# Designing a minibinder against a TACK group exonuclease

The target is an exonuclease from the TACK group.

Target sequence: MSEVIPVIHNVFSVEIVKQFAKICYGLGFKTVVVSKPSGAAAQAGVPEAQKLALKKGKALVVLSELGDVVEIFRPSLFIFITPKKYAKELFDAERVASEAQRGTVAIVFGGSEPGVSAKEMELGVPMHINVEDDLGPLGFAAIVLHSVAKSLEEKLIMVK

Starting binder sequence: GKKERYELLRRILEFALDASFNSPYGPSVLKIVPPAESGRLPVVNFLSLDNEDQDLEEFKKYVYKKLKEFGLDPDDVDLVFEEIDEDDDDV

Folding the sequences together gives this model.
Amino acid sequence: MSEVIPVIHNVFSVEIVKQFAKICYGLGFKTVVVSKPSGAAAQAGVPEAQKLALKKGKALVVLSELGDVVEIFRPSLFIFITPKKYAKELFDAERVASEAQRGTVAIVFGGSEPGVSAKEMELGVPMHINVEDDLGPLGFAAIVLHSVAKSLEEKLIMVK
Amino acid sequence: GKKERYELLRRILEFALDASFNSPYGPSVLKIVPPAESGRLPVVNFLSLDNEDQDLEEFKKYVYKKLKEFGLDPDDVDLVFEEIDEDDDDV
């Protein structure tokens, strides 16, 4: 599968799941992963995101842990968006768009505090957007995924 | 083993996405919940809108045909078909 897969991980809030799905589908991403939803997120948030996916002609995948994302999607690039102090690498939307032309890129956002553990981040690469503060999953998703969507669109225009 | 289970889940994912995106009956939502404990089946949940023109039985036939095309055993996946109301106003 050749695409970019947004992932929200360890989420408890109904509204965060709903708005994350809304952002992803609105920006043109076809498949959204909800990893390790708990409580109200699992009982109400996932069903609401499912309804939105249906209306938009998109897909929702619910998985128990981040290791499942690795094994099922086999991403060639597995990115964790973090505040600056937790990552040495700067996020690069052009690199993501380029990689997505021939493979799967998964981009993980932590859905709570703590959202993604240090051990879980060993599955991939922590990257930052040169912001010291934690913007939360919706803030990070909007900024990161918009830049990815723009880069993907530019590559479609440049490919002949 | 664990590797074989993930190979099954990947095939189930491919099947579910194909059925969802390429179906003449409209897209469906995929929900794969790998078992936290052995013995539970992964679930593929096909949602559709409850409307008078949609033929759920034809959709089910299409889905089972796709399942066979992907070489999947019906006993290895829990297929759930749900119709939901058109409740699209959140005003």
């Amino acid at each position: 599968m050749s695409e970019v897969i947004p992932v929200i991980h360890n989420v408890f809030s109904v509204e965060i799941v709903k708005q994350f799905a809304k952002i992803c589908y609105g920006l043109g991403f076809k498949t959204v992963v909800v990893s390790k939803p708990s409580g109200a997120a699992a009982q109400a948030g996932v069903p609401e995101a499912q309804k939105l996916a249906l209306k938009k002609g998109k897909a929702l995948v619910v998985l128990s842990e981040l290791g499942d994302v690795v094994e099922i999607f086999r991403p060639s690039l597995f990115i964790f968006i973090t505040p600056k102090k937790y990552a040495k690498e700067l996020f690069d939307a052009e690199r993501v768009a380029s990689e997505a032309q021939r493979g799967t890129v998964a981009i993980v956002f932590g859905g709570s505090e703590p959202g993604v553990s240090a051990k879980e981040m060993e599955l991939g690469v922590p990257m930052h957007i040169n912001v010291e503060d934690d913007l939360g999953p919706l803030g990070f998703a909007a900024i990161v995924l918009h830049s990815v969507a723009k880069s993907l669109e530019e590559k479609l225009i440049m490919v002949k | 083993g664990k590797k074989e289970r993930y190979e099954l889940l990947r095939r189930i994912l491919e099947f579910a996405l194909d059925a969802s995106f390429n179906s003449p009956y409209g897209p469906s939502v995929l929900k794969i919940v790998p078992p936290a404990e052995s013995g539970r089946l992964p679930v593929v949940n096909f949602l559709s809108l409850d409307n008078e023109d949609q033929d759920l039985e034809e959709f089910k036939k299409y889905v089972y045909k796709k399942l066979k095309e992907f070489g999947l055993d019906p006993d290895d996946v829990d297929l759930v078909f749900e119709e939901i109301d058109e409740d699209d106003d959140d005003v």

The structures and binding effects described here, however plausible, are computed rather than measured.

## Round 1: F21Y

Phe21, in the binder's first helix, rests against target Lys30, Lys58 and Ala59. With F21Y, binding is expected to stay level with the starting design. Tyr21 hydrogen-bonds to target Thr31 and the Lys30 backbone, apparently an even trade for the packing. The change is not kept.

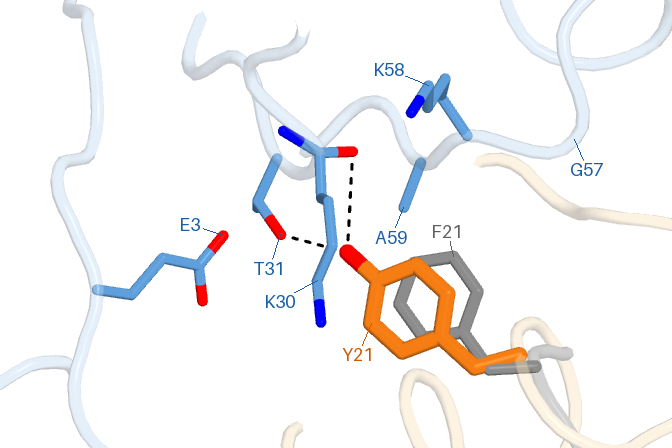
F21Y near target Lys30, Thr31 and Lys58, with the old side chain gray, the new one orange and target residues blue. Only one of the repeated predictions is pictured each time, with dashes for its possible hydrogen bonds; some don't hold up in repeat predictions, and the text doesn't count them.

## Round 2: S48W

Ser48, in the binder's second strand, only grazes target Leu54. The S48W variant is predicted to bind neither more strongly nor more weakly. Tryptophan finds no lasting contact, so its bulk seems unused, and serine stays.

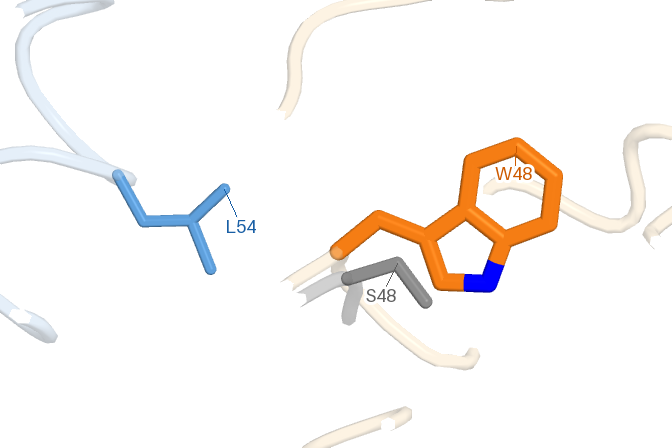
S48W near target Leu54.

## Round 3: P34L

The binder's loop residue Pro34 lies against target Leu63 and has a backbone hydrogen bond with Ser64. P34L leaves predicted binding about the same and is set aside. Leucine merely brushes target Val62, suggesting that the proline's contacts are dispensable.

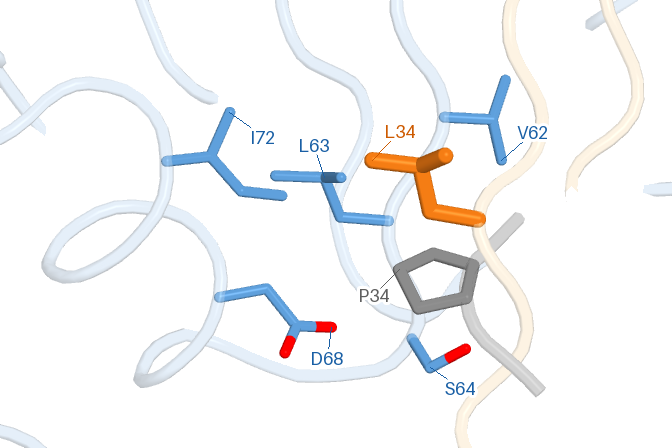
P34L near target Val62, Leu63 and Ser64.

## Round 4: R10L+V29E+I32F

Binder Arg10 meets target Glu71, Ile72 and Arg74. In the binder's first strand, Val29 sits against target Gln50, Ala53 and Leu54, while Ile32 skims target Val62 and Leu63. R10L+V29E+I32F is predicted to be a far weaker binder and is dropped. No reliable bound arrangement emerges. Placing a carboxylate on a largely nonpolar patch may be costly, but the changes cannot be judged separately.

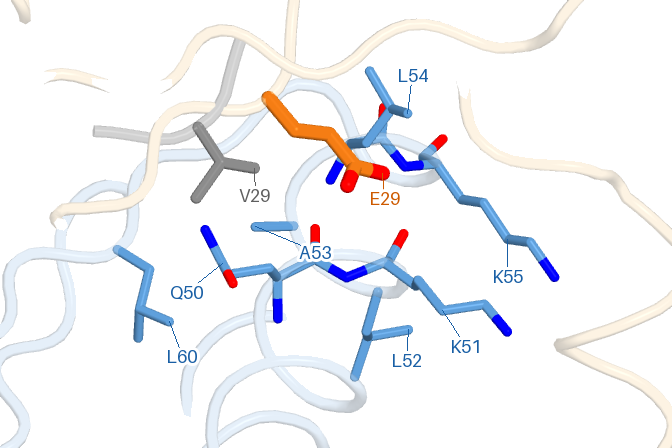
V29E, laid onto the earlier design's pose, near target Gln50, Ala53 and Leu54.

## Round 5: P34Y

P34Y puts an aromatic ring in place of the binder proline beside target Leu63 and Ser64. Binding is expected to remain about level, so proline stays. Tyr34 contacts target Val61, Leu63 and Ile72 and pairs with the Val62 backbone, while binder Leu30 and Lys31 also gain contacts. These additions do not explain the unchanged outcome.

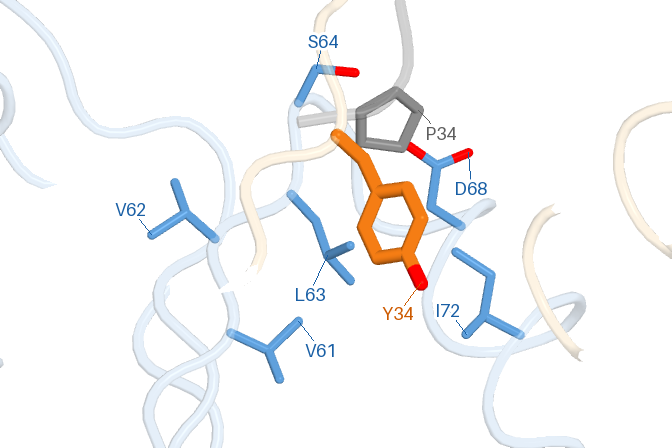
P34Y near target Val61, Val62, Leu63 and Ile72.

## Round 6: Y6R

Tyr6, in the binder's first helix, hydrogen-bonds to target Asp68 and lies across Asp68, Glu71 and Ile72. The Y6R variant is modelled as the weaker binder and is discarded. Arg6 forms salt bridges with target Glu65 and Asp68 and still meets Glu71, but loses Ile72. Charge pairing apparently cannot replace the ring's packing.

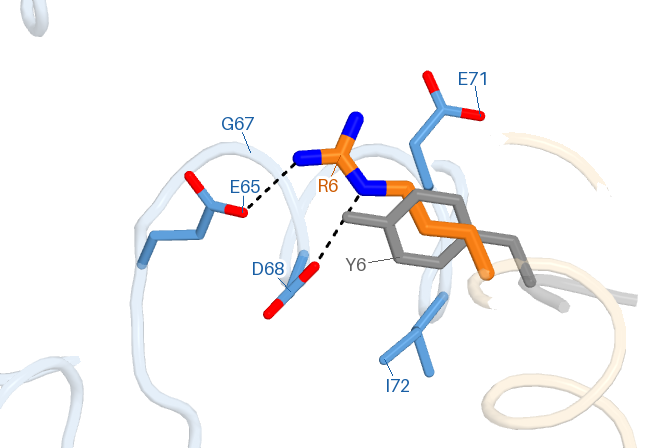
Y6R near target Glu65, Asp68, Glu71 and Ile72.

## Round 7: R10Y

Binder Arg10, a helical turn further on, touches target Glu71 and Ile72 and sits close to the like charge of Arg74. R10Y diminishes predicted binding and is not kept. Tyr10 retains target Ile72 and Arg74 but loses Glu71. Contact with that acidic residue may matter more than relief from repulsion.

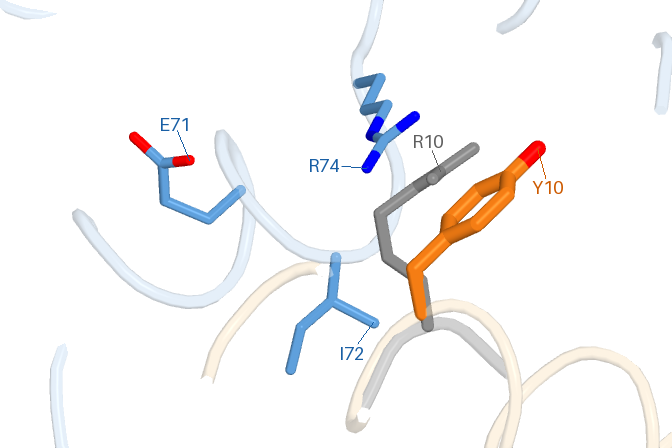
R10Y near target Glu71, Ile72 and Arg74.

## Round 8: R10K+F21Q+I32L

Binder Arg10 adjoins target Glu71, Ile72 and Arg74, Phe21 covers the patch around target Lys58, and Ile32 lightly meets target Val62 and Leu63. R10K+F21Q+I32L is computed to be a weaker binder and is dropped. Leu32 gains backbone pairing with target Val62, but Lys10 makes only faint contact and Gln21 none that lasts. The lost helix packing probably outweighs the gain, although no change is isolated.

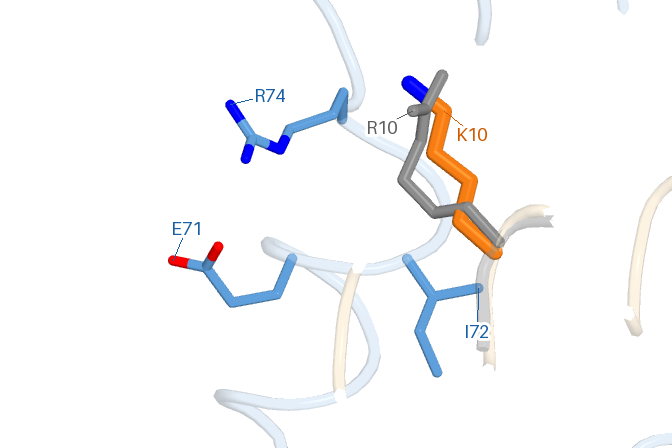
R10K near target Glu71, Ile72 and Arg74.

## Round 9: F21V

F21V shrinks the binder side chain resting on target Lys30, Lys58 and Ala59. Binding is expected to decrease, so phenylalanine stays. Valine has no persistent contact with the target. Since tyrosine is tolerated, the position seems to need the reach of an aromatic ring.

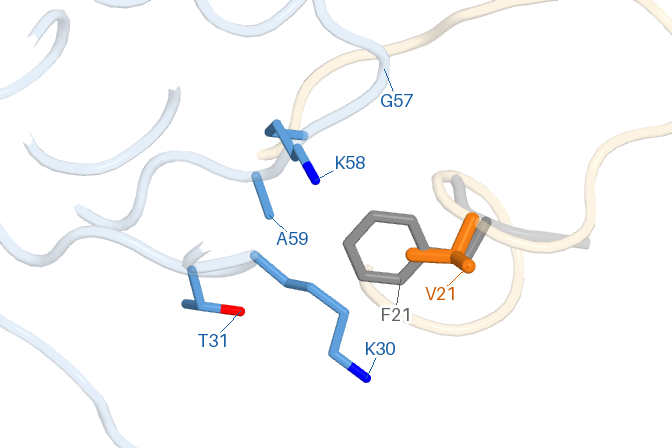
F21V near target Lys30, Lys58 and Ala59.

## Round 10: S20T

Ser20, in the binder's first helix, has no stable target contact. The S20T variant is the stronger binder in prediction and becomes the best design so far. Thr20 just reaches target Lys58 and Ala59. Its extra methyl group may extend the packing of neighbouring binder Phe21, though such light contact is only a partial explanation.

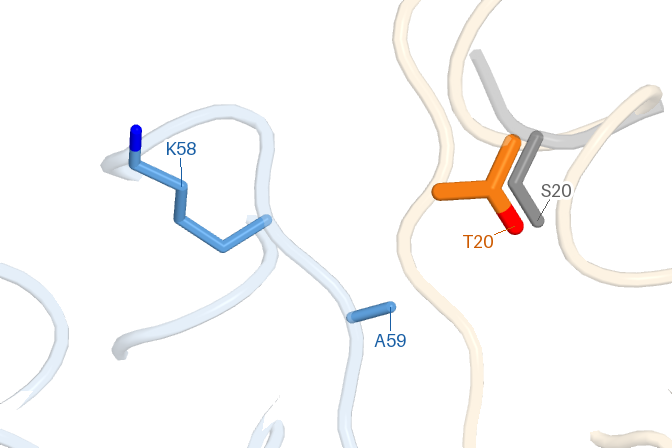
S20T near target Lys58 and Ala59.

## Round 11: K61E

Lys61, in the binder's second helix, does not engage the target. With K61E added to the best design so far, predicted binding is preserved. Glutamate also finds no partner, which probably explains why reversing the charge matters little. Lysine stays.

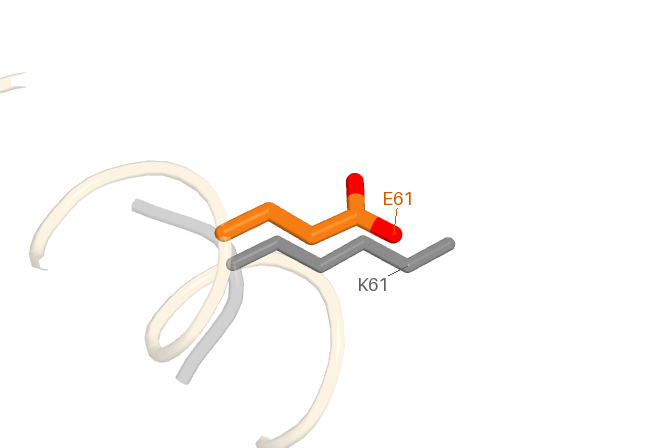
K61E, with no target residue close enough to be drawn.

## Round 12: Y6V+L17I+S28A

Binder Tyr6 engages target Asp68, Glu71 and Ile72. Binder Leu17 grazes target Thr31 and Ala59, as binder Ser28 does target Gln50, Leu54 and Lys58. Y6V+L17I+S28A is predicted to bind more weakly than the best design so far and is discarded. Ile17 and Ala28 remain marginal, Val6 keeps only target Glu71, and binder Arg10 loses a hydrogen bond to the Glu71 backbone. Removing the ring is a likely but unisolated cause.

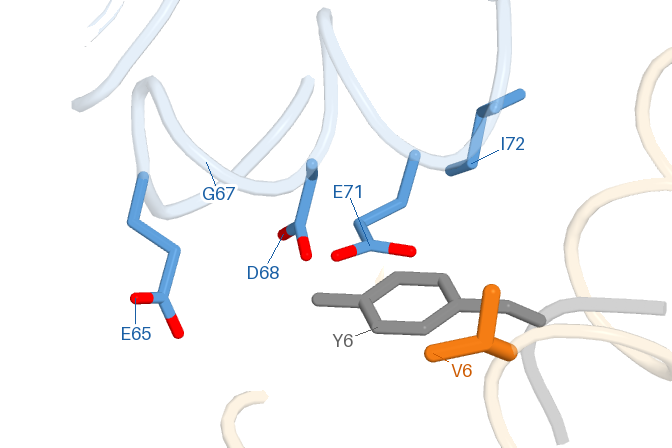
Y6V near target Asp68, Glu71 and Ile72.

## Round 13: Y6E

Y6E replaces the binder's ring over target Asp68, Glu71 and Ile72 with a carboxylate. Binding is expected to fall sharply, and the change is dropped. Glu6 meets only the like-charged target Glu71, and binder Arg10 again loses its bond to that residue's backbone. Repulsion on top of lost packing would explain why glutamate costs more than arginine here.

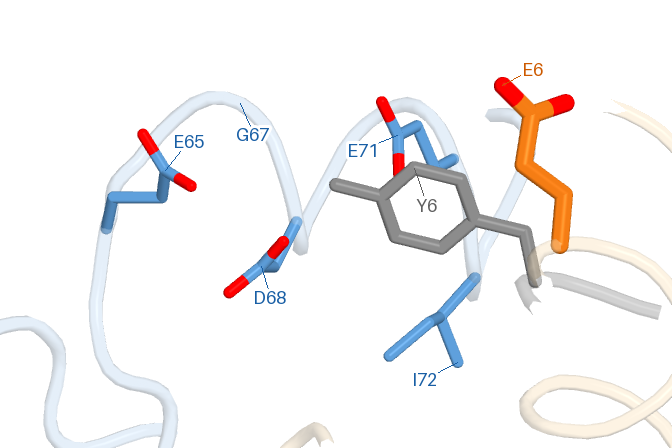
Y6E near target Glu65, Asp68, Glu71 and Ile72.

## Round 14: K31L

Lys31, in the binder's first strand, makes glancing contact with target Leu60 and Val62. Built from the best design so far, K31L is predicted to be much the stronger binder and is carried forward. Leu31 nestles against target Val61 and forms backbone hydrogen bonds with Leu60 and Val62. Binder Val29 now pairs with the target's Lys58 backbone and touches Ala59, while binder Arg10 gains a salt bridge to target Glu71. The nonpolar side chain probably helps seat the strand so that a β-sheet continues across the interface.

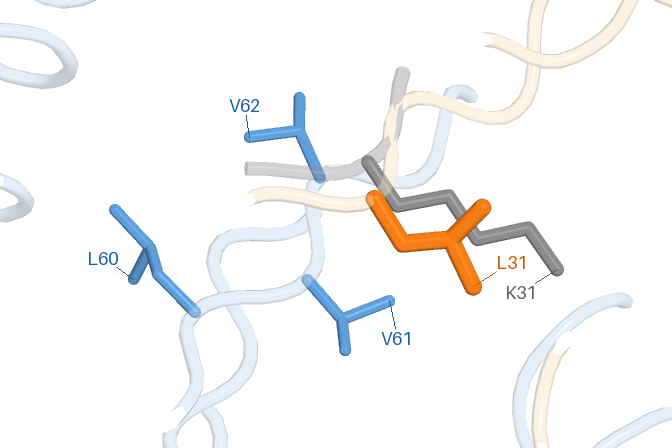
K31L near target Leu60, Val61 and Val62.

## Round 15: L17H

Leu17, in the binder's first helix, leans on target Met1 in the best design so far. L17H diminishes modelled binding and is not kept. His17 retains Met1 and hydrogen-bonds to target Glu3, and binder Leu13 and Asn45 gain contacts. However, binder Val29 loses its backbone pairing with target Lys58, which may be worth more than these gains.

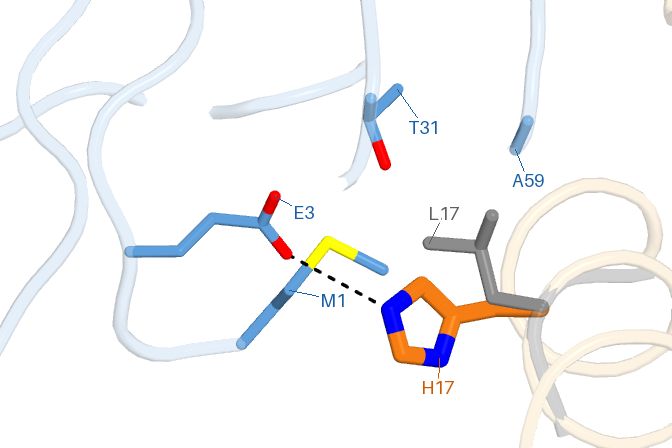
L17H near target Met1 and Glu3.

## Round 16: A19I+P27L+I84E

Binder Ala19 has no lasting target contact, Pro27 skims target Leu54 and Gly57, and Ile84, in the third strand, rests on target Leu54. A19I+P27L+I84E is predicted to be a stronger binder and becomes the best design so far. Ile19 still lacks a partner and Leu27 remains peripheral. Glu84 keeps target Leu54 and forms a salt bridge with Lys51, while binder Ser28 gains a hydrogen bond to the target's Gln50 backbone. The charge pair plausibly helps, but the credit belongs to the combination.

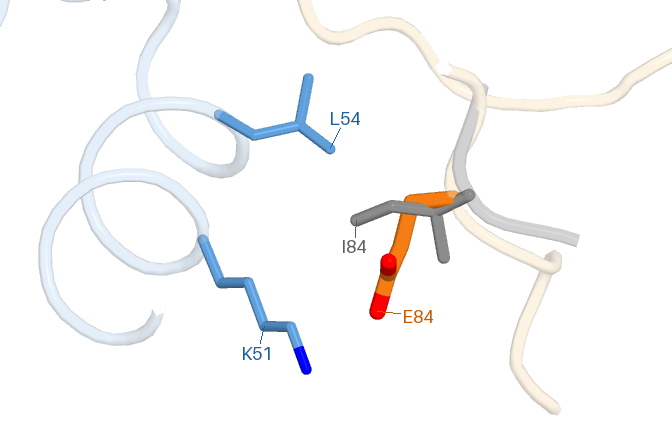
I84E near target Lys51 and Leu54.

## Round 17: Y6L+L13D+L31V

Binder Tyr6 covers target Asp68, Glu71 and Ile72, Leu13 lies on target Ile72 and Phe73, and Leu31 pairs with the target strand around Val61. With Y6L+L13D+L31V, binding is expected to drop far below the best design so far, and the variant is discarded. Val31 preserves the strand contacts, but Leu6 reaches only target Glu71, and Asp13 puts a charge against target Ile72 and Phe73. Binder Arg10 and Ser28 lose hydrogen bonds and Val33 leaves target Ile72, although binder Glu7 gains a salt bridge to target Arg74. The helix changes look the likelier causes, though neither is tested alone.

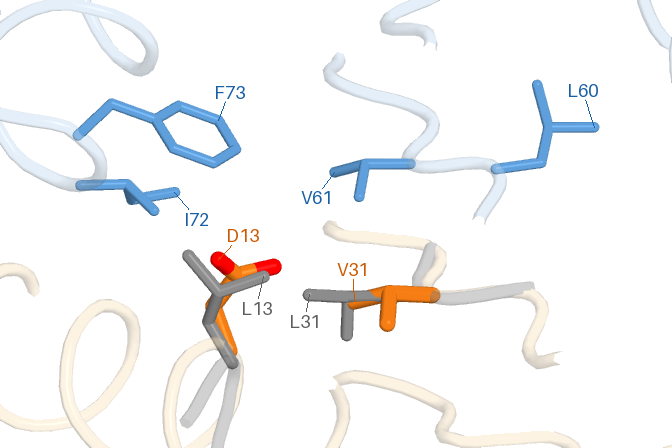
L31V and L13D near target Leu60, Val61, Ile72 and Phe73.

## What the target wants from a binder

The best design overall comes from round 16 and carries A19I+S20T+P27L+K31L+I84E. It is predicted to bind far better than the starting design, with a confidently modelled interface.

Final binder sequence: GKKERYELLRRILEFALDITFNSPYGLSVLLIVPPAESGRLPVVNFLSLDNEDQDLEEFKKYVYKKLKEFGLDPDDVDLVFEEEDEDDDDV

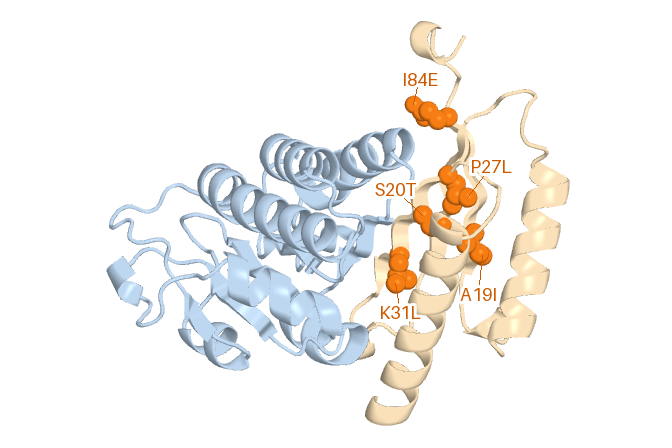
The final complex, with the target pale blue, the binder pale orange and side chains that differ from the start as orange spheres.

The predictions favor a binder strand whose Val29, Leu31 and Val33 pair with the backbone of target Lys58, Leu60 and Val62. Nonpolar leucine in place of lysine at binder position 31 gives the largest predicted gain.

Along the binder's first helix, they favor tyrosine at 6 and arginine at 10 against the target helix bearing Glu71 and Ile72, with hydrophobic Leu13 alongside. Threonine at 20 and an aromatic ring at 21 suit the patch around target Lys58. Binder Leu47 and Leu49 cover target Leu54, and glutamate at 84 complements target Lys51, though its support comes only from a combined change.

The predictions disfavor replacing the ring at binder position 6, especially with an acid, as well as tyrosine at 10, histidine at 17 and valine at 21. Acids at 13 and 29 are also suspect, on the evidence of combined changes alone. New polar contacts do not appear to repay the loss of aromatic packing or strand pairing.